Engineer: This site on a Suillus glutathione transferase poses a mixed chemical problem: its helices expose aromatic and aliphatic side chains among charged ones, while the neighbouring loops are largely polar. How does a nanobody match both?

The target sequence is: MKSIGATPIGRKDRQGADVYTIPVLSDPNTGAIITDTLEIASYLEKTYPEKPIFPNNSEPFIRELNSTFASLLLPAIKPLFARTAEILSPVSGKFFTEARSVYVPLPWGVEHDEDWDPLEKMYNTVYEWYQKTEGKWIMGDAFSYADITVASSLLWYKRVVKEDEWARISSWNGGKWVQLLADVEQECNLA

The starting nanobody is: EVQLLESGGGEVQPGGSLRLSCAASGFTVSDGMISWYRQAPGKQREWVSTIIDEEHIFYAESVKGRFTISRDNAKNTLYLQMSSLRAEDTAVYYCAKPRIRRRDSDDDEVGYDYWGQGTLVTVKP

This is the structural model for those sequences.
Amino acid sequence: MKSIGATPIGRKDRQGADVYTIPVLSDPNTGAIITDTLEIASYLEKTYPEKPIFPNNSEPFIRELNSTFASLLLPAIKPLFARTAEILSPVSGKFFTEARSVYVPLPWGVEHDEDWDPLEKMYNTVYEWYQKTEGKWIMGDAFSYADITVASSLLWYKRVVKEDEWARISSWNGGKWVQLLADVEQECNLA
Amino acid sequence: EVQLLESGGGEVQPGGSLRLSCAASGFTVSDGMISWYRQAPGKQREWVSTIIDEEHIFYAESVKGRFTISRDNAKNTLYLQMSSLRAEDTAVYYCAKPRIRRRDSDDDEVGYDYWGQGTLVTVKP
């Protein structure tokens, strides 16, 4: 585990292997992804200043907007927590479920169409933000960390949900979310 | 053509109040995100407040509880009601609008906002 953000901590397990802290890339299926997105954004802004992600000194605004996004997402996240727990190992799934059920009470319904309604409503709200700017990004023509946060949440869902469930998300809001993922991938790969 | 014209600045005693206006033309003030920024002498321009819609309004920590952003669609005008003013609120205040759409050109002019000329607020010591 030697990806960006993975660091050996100098300890060894009982078999003599290095122990790594993996808050970013080795466990992209947890709530640490949302927190790690903020740390990744700070790293990118520091490392690649020619591609700003906080245009016009907007970092305080974008942090407030992202806090609002997190508040909208958390009550609507049950199906994704359920699917995340299913793809993890039994030990990791138990840890994930125990850690997250403090904030999002069990049970996590995922089997019925109405279990997805809260998530659709959350993305409808975010879609209204995009519609209000009339550009491809939340801040209009300017790519920003706000778009990275939304895209990162969508990548999490894409990796853990079933194919028909991703097809459902992909159908929302005229296909905006698939287009946003493609747009962010293009913007980040222009280096 | 998008134009923004700020007014309502002036001198005020500490603890006083002012209402800034930003008259908009070339777009409908309710159709998108619009913001207030300020720039104190010798400092970088800093974000003050943004309204996306009536349910999504954001403030910088330094102004929360003292400033209120609003807009009047009939007058096509953005407002900043400032109260409990302090010396550190002394600045030129600007309204700013993100570009409505991307240019159809090869250059990389992505991310430019439209800005007004600003209105000066001076809070006397």
């Amino acid at each position: 585990m030697k990806s960006i953000g993975a660091t050996p901590i100098g300890r060894k397990d009982r078999q003599g292997a290095d122990v790594y802290t993996i808050p970013v890339l080795s466990d992209p299926n947890t709530g640490a992804i949302i927190t790690d997105t903020l740390e990744i954004a700070s790293y990118l802004e520091k490392t690649y200043p020619e591609k700003p992600i906080f245009p016009n000194n907007s970092e305080p605004f974008i942090r407030e907007l992202n806090s609002t996004f997190a508040s909208l997402l958390l009550p609507a996240i049950k199906p994704l927590f359920a699917r995340t727990a299913e793809i993890l190992s039994p030990v990791s799934g138990k840890f994930f479920t125990e850690a997250r059920s403090v904030y999002v009470p069990l049970p996590w319904g995922v089997e019925h169409d109405e279990d997805w309604d809260p998530l659709e409503k959350m993305y409808n709200t975010v879609y209204e933000w995009y519609q209000k700017t009339e550009g491809k990004w939340i801040m209009g023509d300017a790519f920003s960390y706000a778009d990275i946060t939304v895209a990162s949440s969508l990548l999490w869902y894409k990796r853990v949900v079933k194919e028909d469930e991703w097809a459902r998300i992909s159908s929302w809001n005229g296909g905006k979310w698939v287009q946003l993922l493609a747009d962010v991938e293009q913007e980040c790969n222009l280096a | 053509e998008v134009q923004l014209l700020e007014s309502g600045g002036g001198e005020v005693q500490p603890g006083g109040s002012l209402r800034l206006s930003c008259a908009a033309s070339g777009f409908t003030v309710s159709d998108g995100m619009i913001s207030w920024y300020r720039q104190a002498p010798g400092k970088q321009r800093e974000w003050v407040s943004t309204i996306i819609d009536e349910e999504h309004i954001f403030y910088a920590e330094s102004v929360k509880g003292r400033f209120t952003i609003s807009r009047d669609n009939a007058k096509n005008t953005l407002y900043l009601q400032m109260s409990s003013l302090r010396a550190e609120d002394t600045a030129v205040y600007y309204c700013a609008k993100p570009r409505i759409r991307r240019r159809d050109s090869d250059d990389d002019e992505v991310g430019y906002d439209y800005w007004g000329q600003g209105t000066l607020v001076t809070v006397k010591p």

Analyst: All structures and binding effects here are computed, not measured. Numbering is sequential along each chain, with no antibody scheme. Each candidate carries substitutions in the nanobody and is compared with the template, the best design so far.

Engineer: Arg101 in CDR3 only grazes target Asp141. Is predicted binding better after p.Arg101Asn, or not?

Analyst: Not better; about the same, so the template stays. Asn101 rests against target Asp141 and forms a backbone hydrogen bond with target Lys136, but these contacts bring no evident gain.

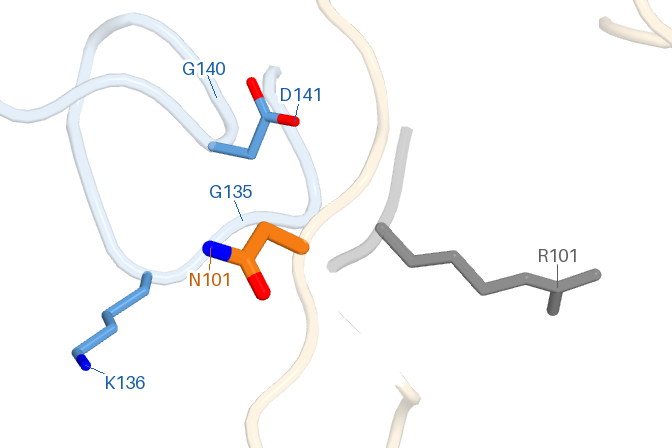
p.Arg101Asn near target Lys136 and Asp141, with the old side chain gray, the new one orange and target residues blue. Here and below, any dashes link polar atoms that lie close in one sampled model; the discussion ignores those that don't recur across predictions.

Engineer: Ile52 in CDR2 lies against target Trp129 and Lys132. Could p.Ile52Asp cost the binder some grip?

Analyst: Yes, the predicted grip loosens greatly, and no reliable pose emerges. A carboxylate probably cannot replace hydrophobic contact with the tryptophan, even with a lysine nearby.

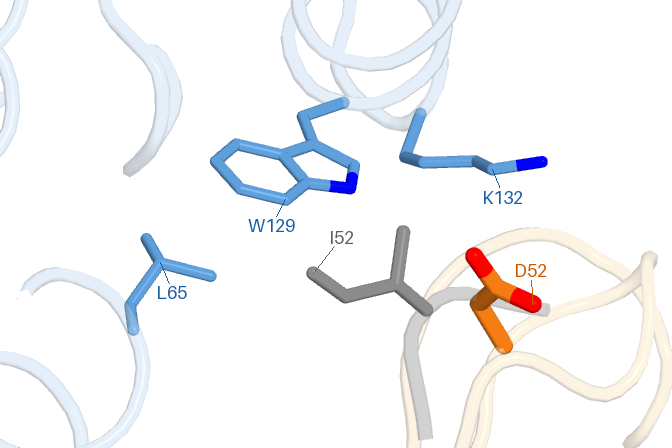
p.Ile52Asp beside target Leu65, Trp129 and Lys132.

Engineer: His56 in CDR2 packs against target Trp129 and hydrogen-bonds to it. Would dropping p.His56Met from the panel mean missing a better binder?

Analyst: No, drop it; predicted binding declines sharply. The pose is uncertain, but methionine plausibly lacks the ring and polar atoms that suit this spot.

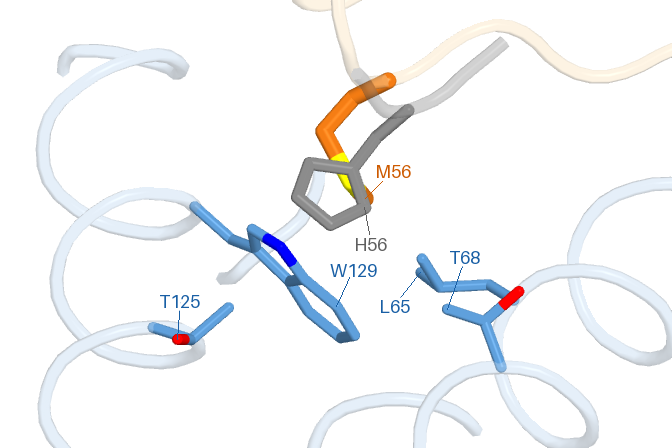
p.His56Met near target Thr68, Thr125 and Trp129.

Engineer: Back at Ile52, against target Trp129 and Lys132, does p.Ile52Lys improve binding?

Analyst: It doesn't. The prediction is far worse, with no dependable pose. Both charges fare badly, suggesting that this position needs nonpolar packing.

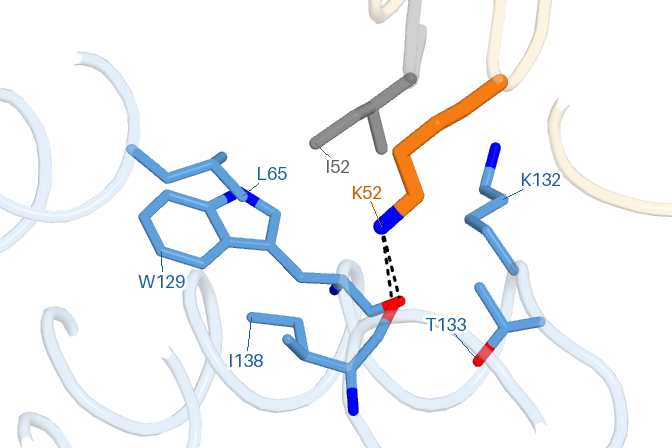
p.Ile52Lys near target Leu65, Trp129 and Lys132.

Engineer: One candidate pairs p.His56Phe, at the contact with target Trp129, with p.Gly111Asp, where CDR3 skims target Asn56 and Ala142. Could that loosen the hold?

Analyst: Yes, the modelled hold weakens, and the binder cannot be placed reliably. Losing histidine's hydrogen bond may matter, but the two substitutions' effects cannot be separated.

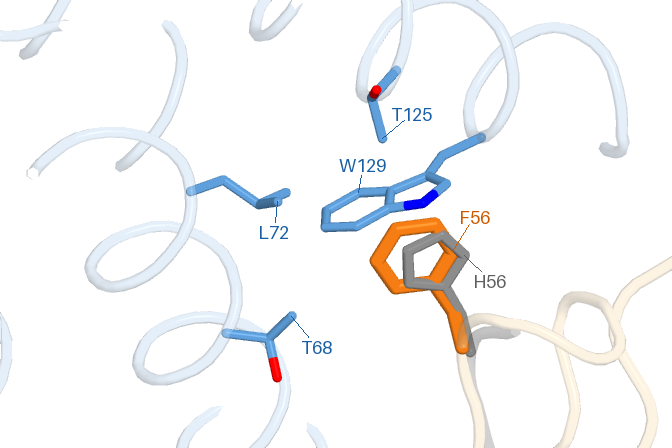
p.His56Phe near target Thr68, Leu72, Thr125 and Trp129.

Engineer: Phe58 in CDR2 covers target Phe61, Glu64, Leu65 and Thr68. If I skip p.Phe58Asn, do I miss a better binder?

Analyst: No, skip it; binding is expected to decline. There is no trustworthy pose, though a small amide presumably covers this helix less well than a phenyl ring.

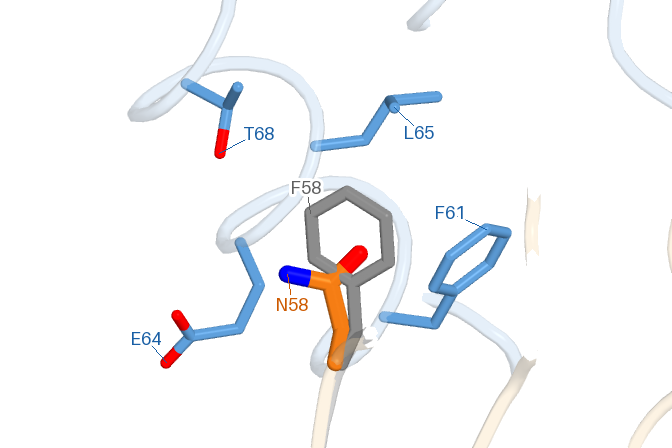
p.Phe58Asn laid onto the earlier design's pose, with target Phe61, Glu64, Leu65 and Thr68.

Engineer: Gly32 in CDR1 hardly reaches target Lys132. Is binding better after p.Gly32Tyr, or not?

Analyst: Far better in the prediction, and this becomes the template. Tyr32 lies against target Glu134 and hydrogen-bonds to it, while binder Ser30 and Met33 gain backbone hydrogen bonds with target Lys132. The ring likely fills unused space and settles CDR1 against the target.

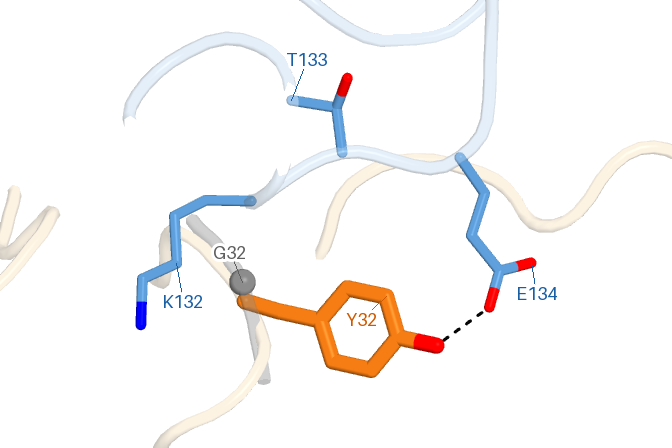
p.Gly32Tyr beside target Lys132, Thr133 and Glu134.

Engineer: Arg101 now brushes target Glu134 and Asp141. Could p.Arg101Tyr cost some grip?

Analyst: Yes, the computed grip loosens. Tyr101 leans on target Asp141, which doesn't explain the loss. Neutral asparagine is tolerated on the earlier template, so ring bulk is a likelier cause than lost charge.

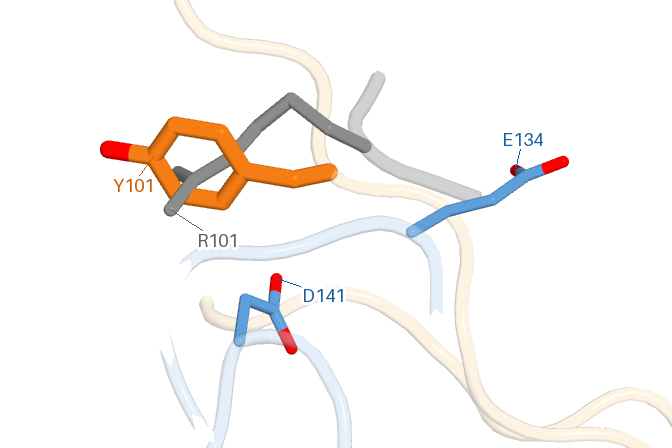
p.Arg101Tyr beside target Glu134 and Asp141.

Engineer: Phe58 spans the target helix from Phe61 to Thr68. Would leaving out p.Phe58His forfeit a better binder?

Analyst: No, leave it out; predicted binding falls steeply. His58 touches the same target residues, so contacts alone don't explain it. Its smaller, more polar ring may suit this largely hydrophobic patch poorly.

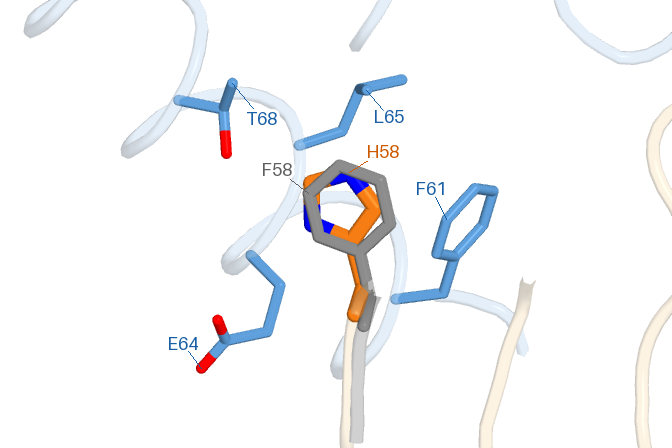
p.Phe58His against target Phe61, Glu64, Leu65 and Thr68.

Engineer: Asp113 in CDR3 just reaches target Asn56. Is binding better with p.Asp113Tyr?

Analyst: Better, yes, as modelled, and it joins the template. Tyr113 packs against target Asn56. Binder Lys97 gains a salt bridge to target Glu134, Arg101 a backbone hydrogen bond with target Asp141, and Tyr112 contact with target Ala142. The broader side chain may help seat CDR3.

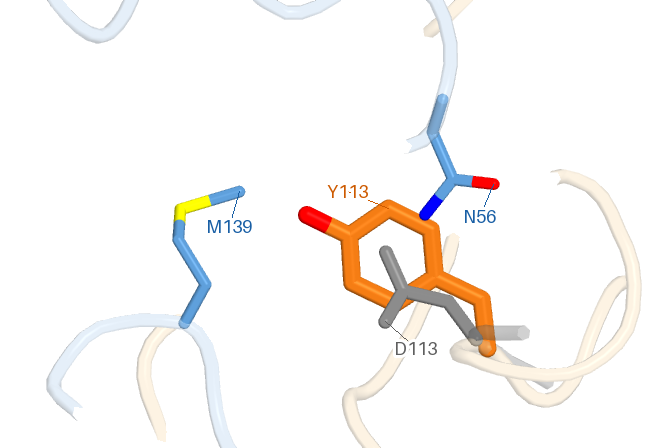
p.Asp113Tyr near target Asn56 and Met139.

Engineer: In CDR3, Pro98 lightly touches target Thr133, Glu134, Met139 and Gly140, while Tyr112 rests on target Pro55 and Ala142. Could p.Pro98Lys with p.Tyr112Trp weaken the grip?

Analyst: Yes, the predicted grip is much weaker. Lys98 meets target Met139, and Trp112 trades tyrosine's partners for target Asn56. Either an awkwardly placed charge or the shifted ring could be responsible.

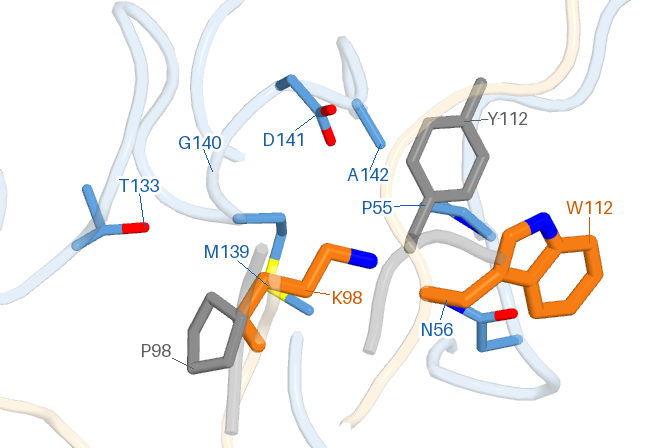
p.Pro98Lys and p.Tyr112Trp near target Pro55, Asn56, Met139 and Ala142.

Engineer: Val110 in CDR3 grazes target Asn56. Would dropping p.Val110Asp mean missing a better binder?

Analyst: No, it is predicted to bind about the same, so valine stays. Aspartate makes the same marginal contact, probably too slight for its chemistry to matter.

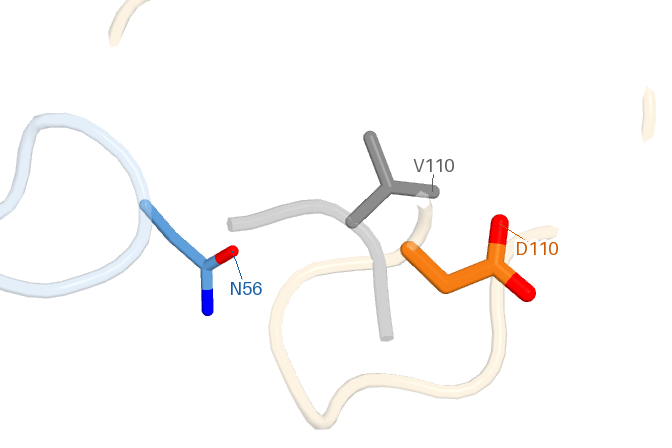
p.Val110Asp near target Asn56.

Engineer: Glu109 in CDR3 has no lasting target contact. Is binding better after p.Glu109Thr, or not?

Analyst: Not better; essentially unchanged in the prediction. Binder Met33 picks up contact with target Thr133, but Thr109 stays unengaged, which likely explains the tolerance.

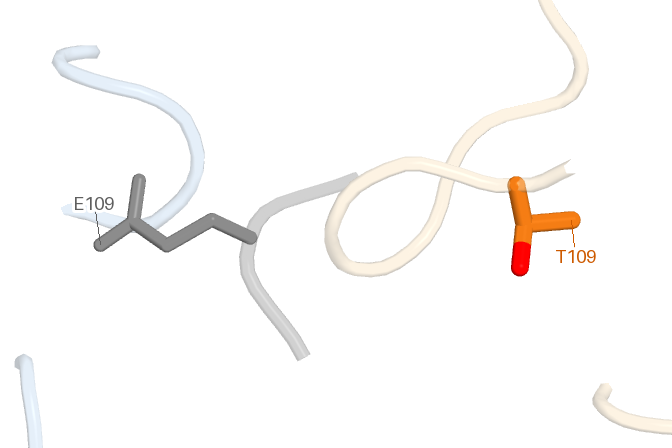
p.Glu109Thr, with the old binder laid onto the new pose and no target residue close enough to draw.

Engineer: Could p.Glu109Asp, shortening that same free side chain, cost any grip?

Analyst: No, the expected grip stays much as before, and so does the template. Asp109 merely brushes target Asn56, consistent with a peripheral position.

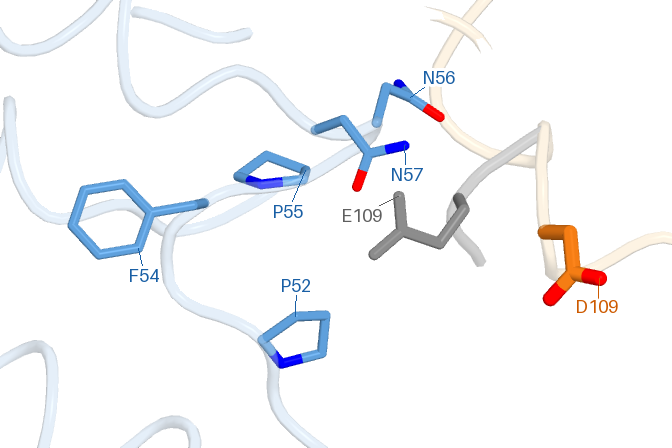
p.Glu109Asp near target Pro55, Asn56 and Asn57.

Engineer: Phe58 still covers target Phe61, Glu64, Leu65 and Thr68. On the current template, would omitting p.Phe58Asn mean missing a better binder?

Analyst: No, omit it; computed binding declines. Asn58 keeps target Phe61 and Glu64 and hydrogen-bonds to target Thr68, but loses target Leu65. Binder Ile52 also loses contact with target Lys132, and His56 its hydrogen bond to target Trp129. The new polar contact apparently cannot repay these losses.

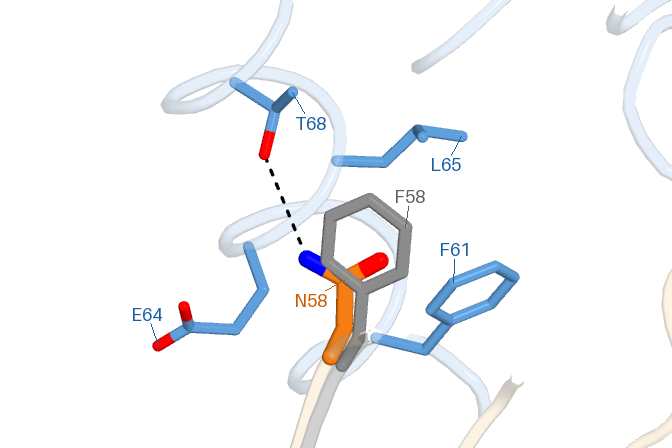
p.Phe58Asn beside target Phe61, Glu64, Leu65 and Thr68.

Engineer: Pro98 skims the target loop between Thr133 and Gly140, and Arg101 has a backbone hydrogen bond with target Asp141. Is binding better after p.Pro98Gln with p.Arg101Gly?

Analyst: Yes, predicted binding improves, and both enter the template. Gln98 packs against target Thr133, Glu134 and Met139 and hydrogen-bonds to the target backbone at Glu134, Ile138 and Gly140. Gly101 keeps arginine's backbone bond, and binder framework Tyr37 gains a hydrogen bond to the backbone of target Asn56. An amide, both donor and acceptor, plausibly suits exposed backbone, though neither substitution can take sole credit.

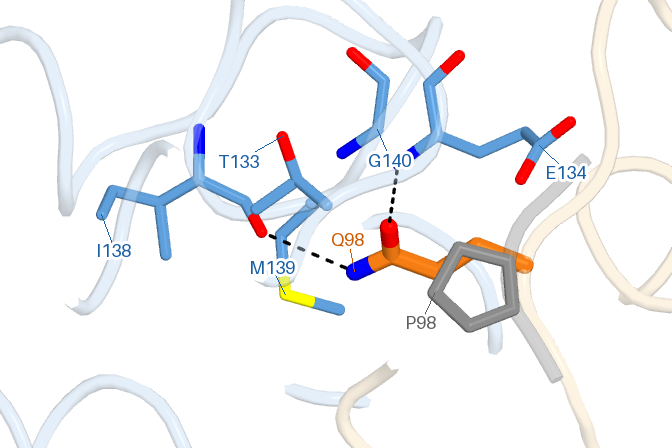
p.Pro98Gln among target Thr133, Glu134, Ile138, Met139 and Gly140.

Engineer: Lys97 in CDR3 forms a salt bridge with target Glu134. Could p.Lys97Ser cost the binder some grip?

Analyst: No, the modelled grip stays about level, and the template keeps lysine. Ser97 makes no lasting contact, and Gln98 loses its bonds to target Ile138 and Gly140. Binder Arg99, however, gains a salt bridge with target Asp141, so rearranged contacts may compensate.

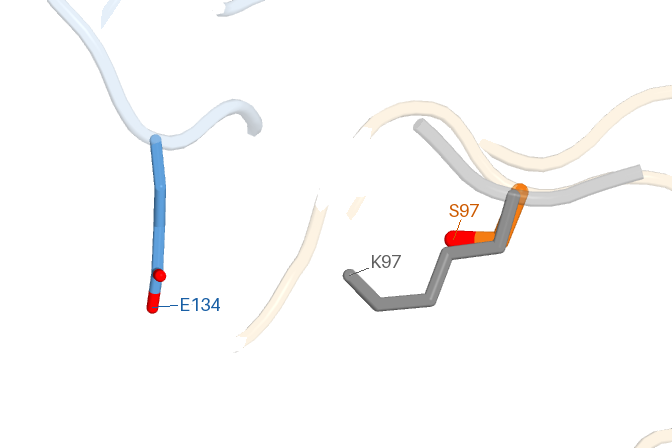
p.Lys97Ser near target Glu134.

Engineer: Which design ranks highest overall?

Analyst: The one carrying p.Gly32Tyr, p.Pro98Gln, p.Arg101Gly and p.Asp113Tyr. It is predicted to bind far better than the start, with a confidently modelled interface.

Its sequence is: EVQLLESGGGEVQPGGSLRLSCAASGFTVSDYMISWYRQAPGKQREWVSTIIDEEHIFYAESVKGRFTISRDNAKNTLYLQMSSLRAEDTAVYYCAKQRIGRRDSDDDEVGYYYWGQGTLVTVKP

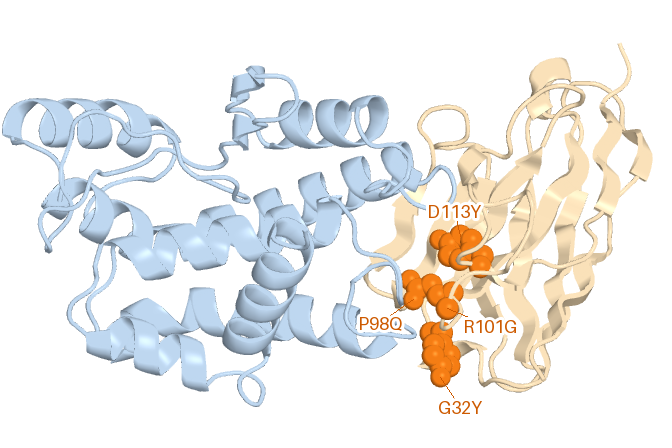
The whole final complex, with the target pale blue, the binder pale orange and side chains that differ from the start as orange spheres.

Engineer: So what does this target want from a binder?

Analyst: On the helices, the predictions favor nonpolar Ile52 and hydrogen-bonding His56 against target Trp129, with Phe58 across the patch around target Phe61 and Leu65. Binder Met33, Trp47 and Thr50 also cover target Phe61, though no candidate varies them.

Along the loops, they favor tyrosines at binder positions 32 and 113, against target Glu134 and Asn56 respectively, and an amide at 98 that reaches the target backbone, together with glycine at 101. Binder positions 97, 109 and 110 appear tolerant. The predictions argue against charge at 52, methionine at 56, smaller polar residues at 58, tyrosine at 101, and the pairings of Phe56 with Asp111 and Lys98 with Trp112.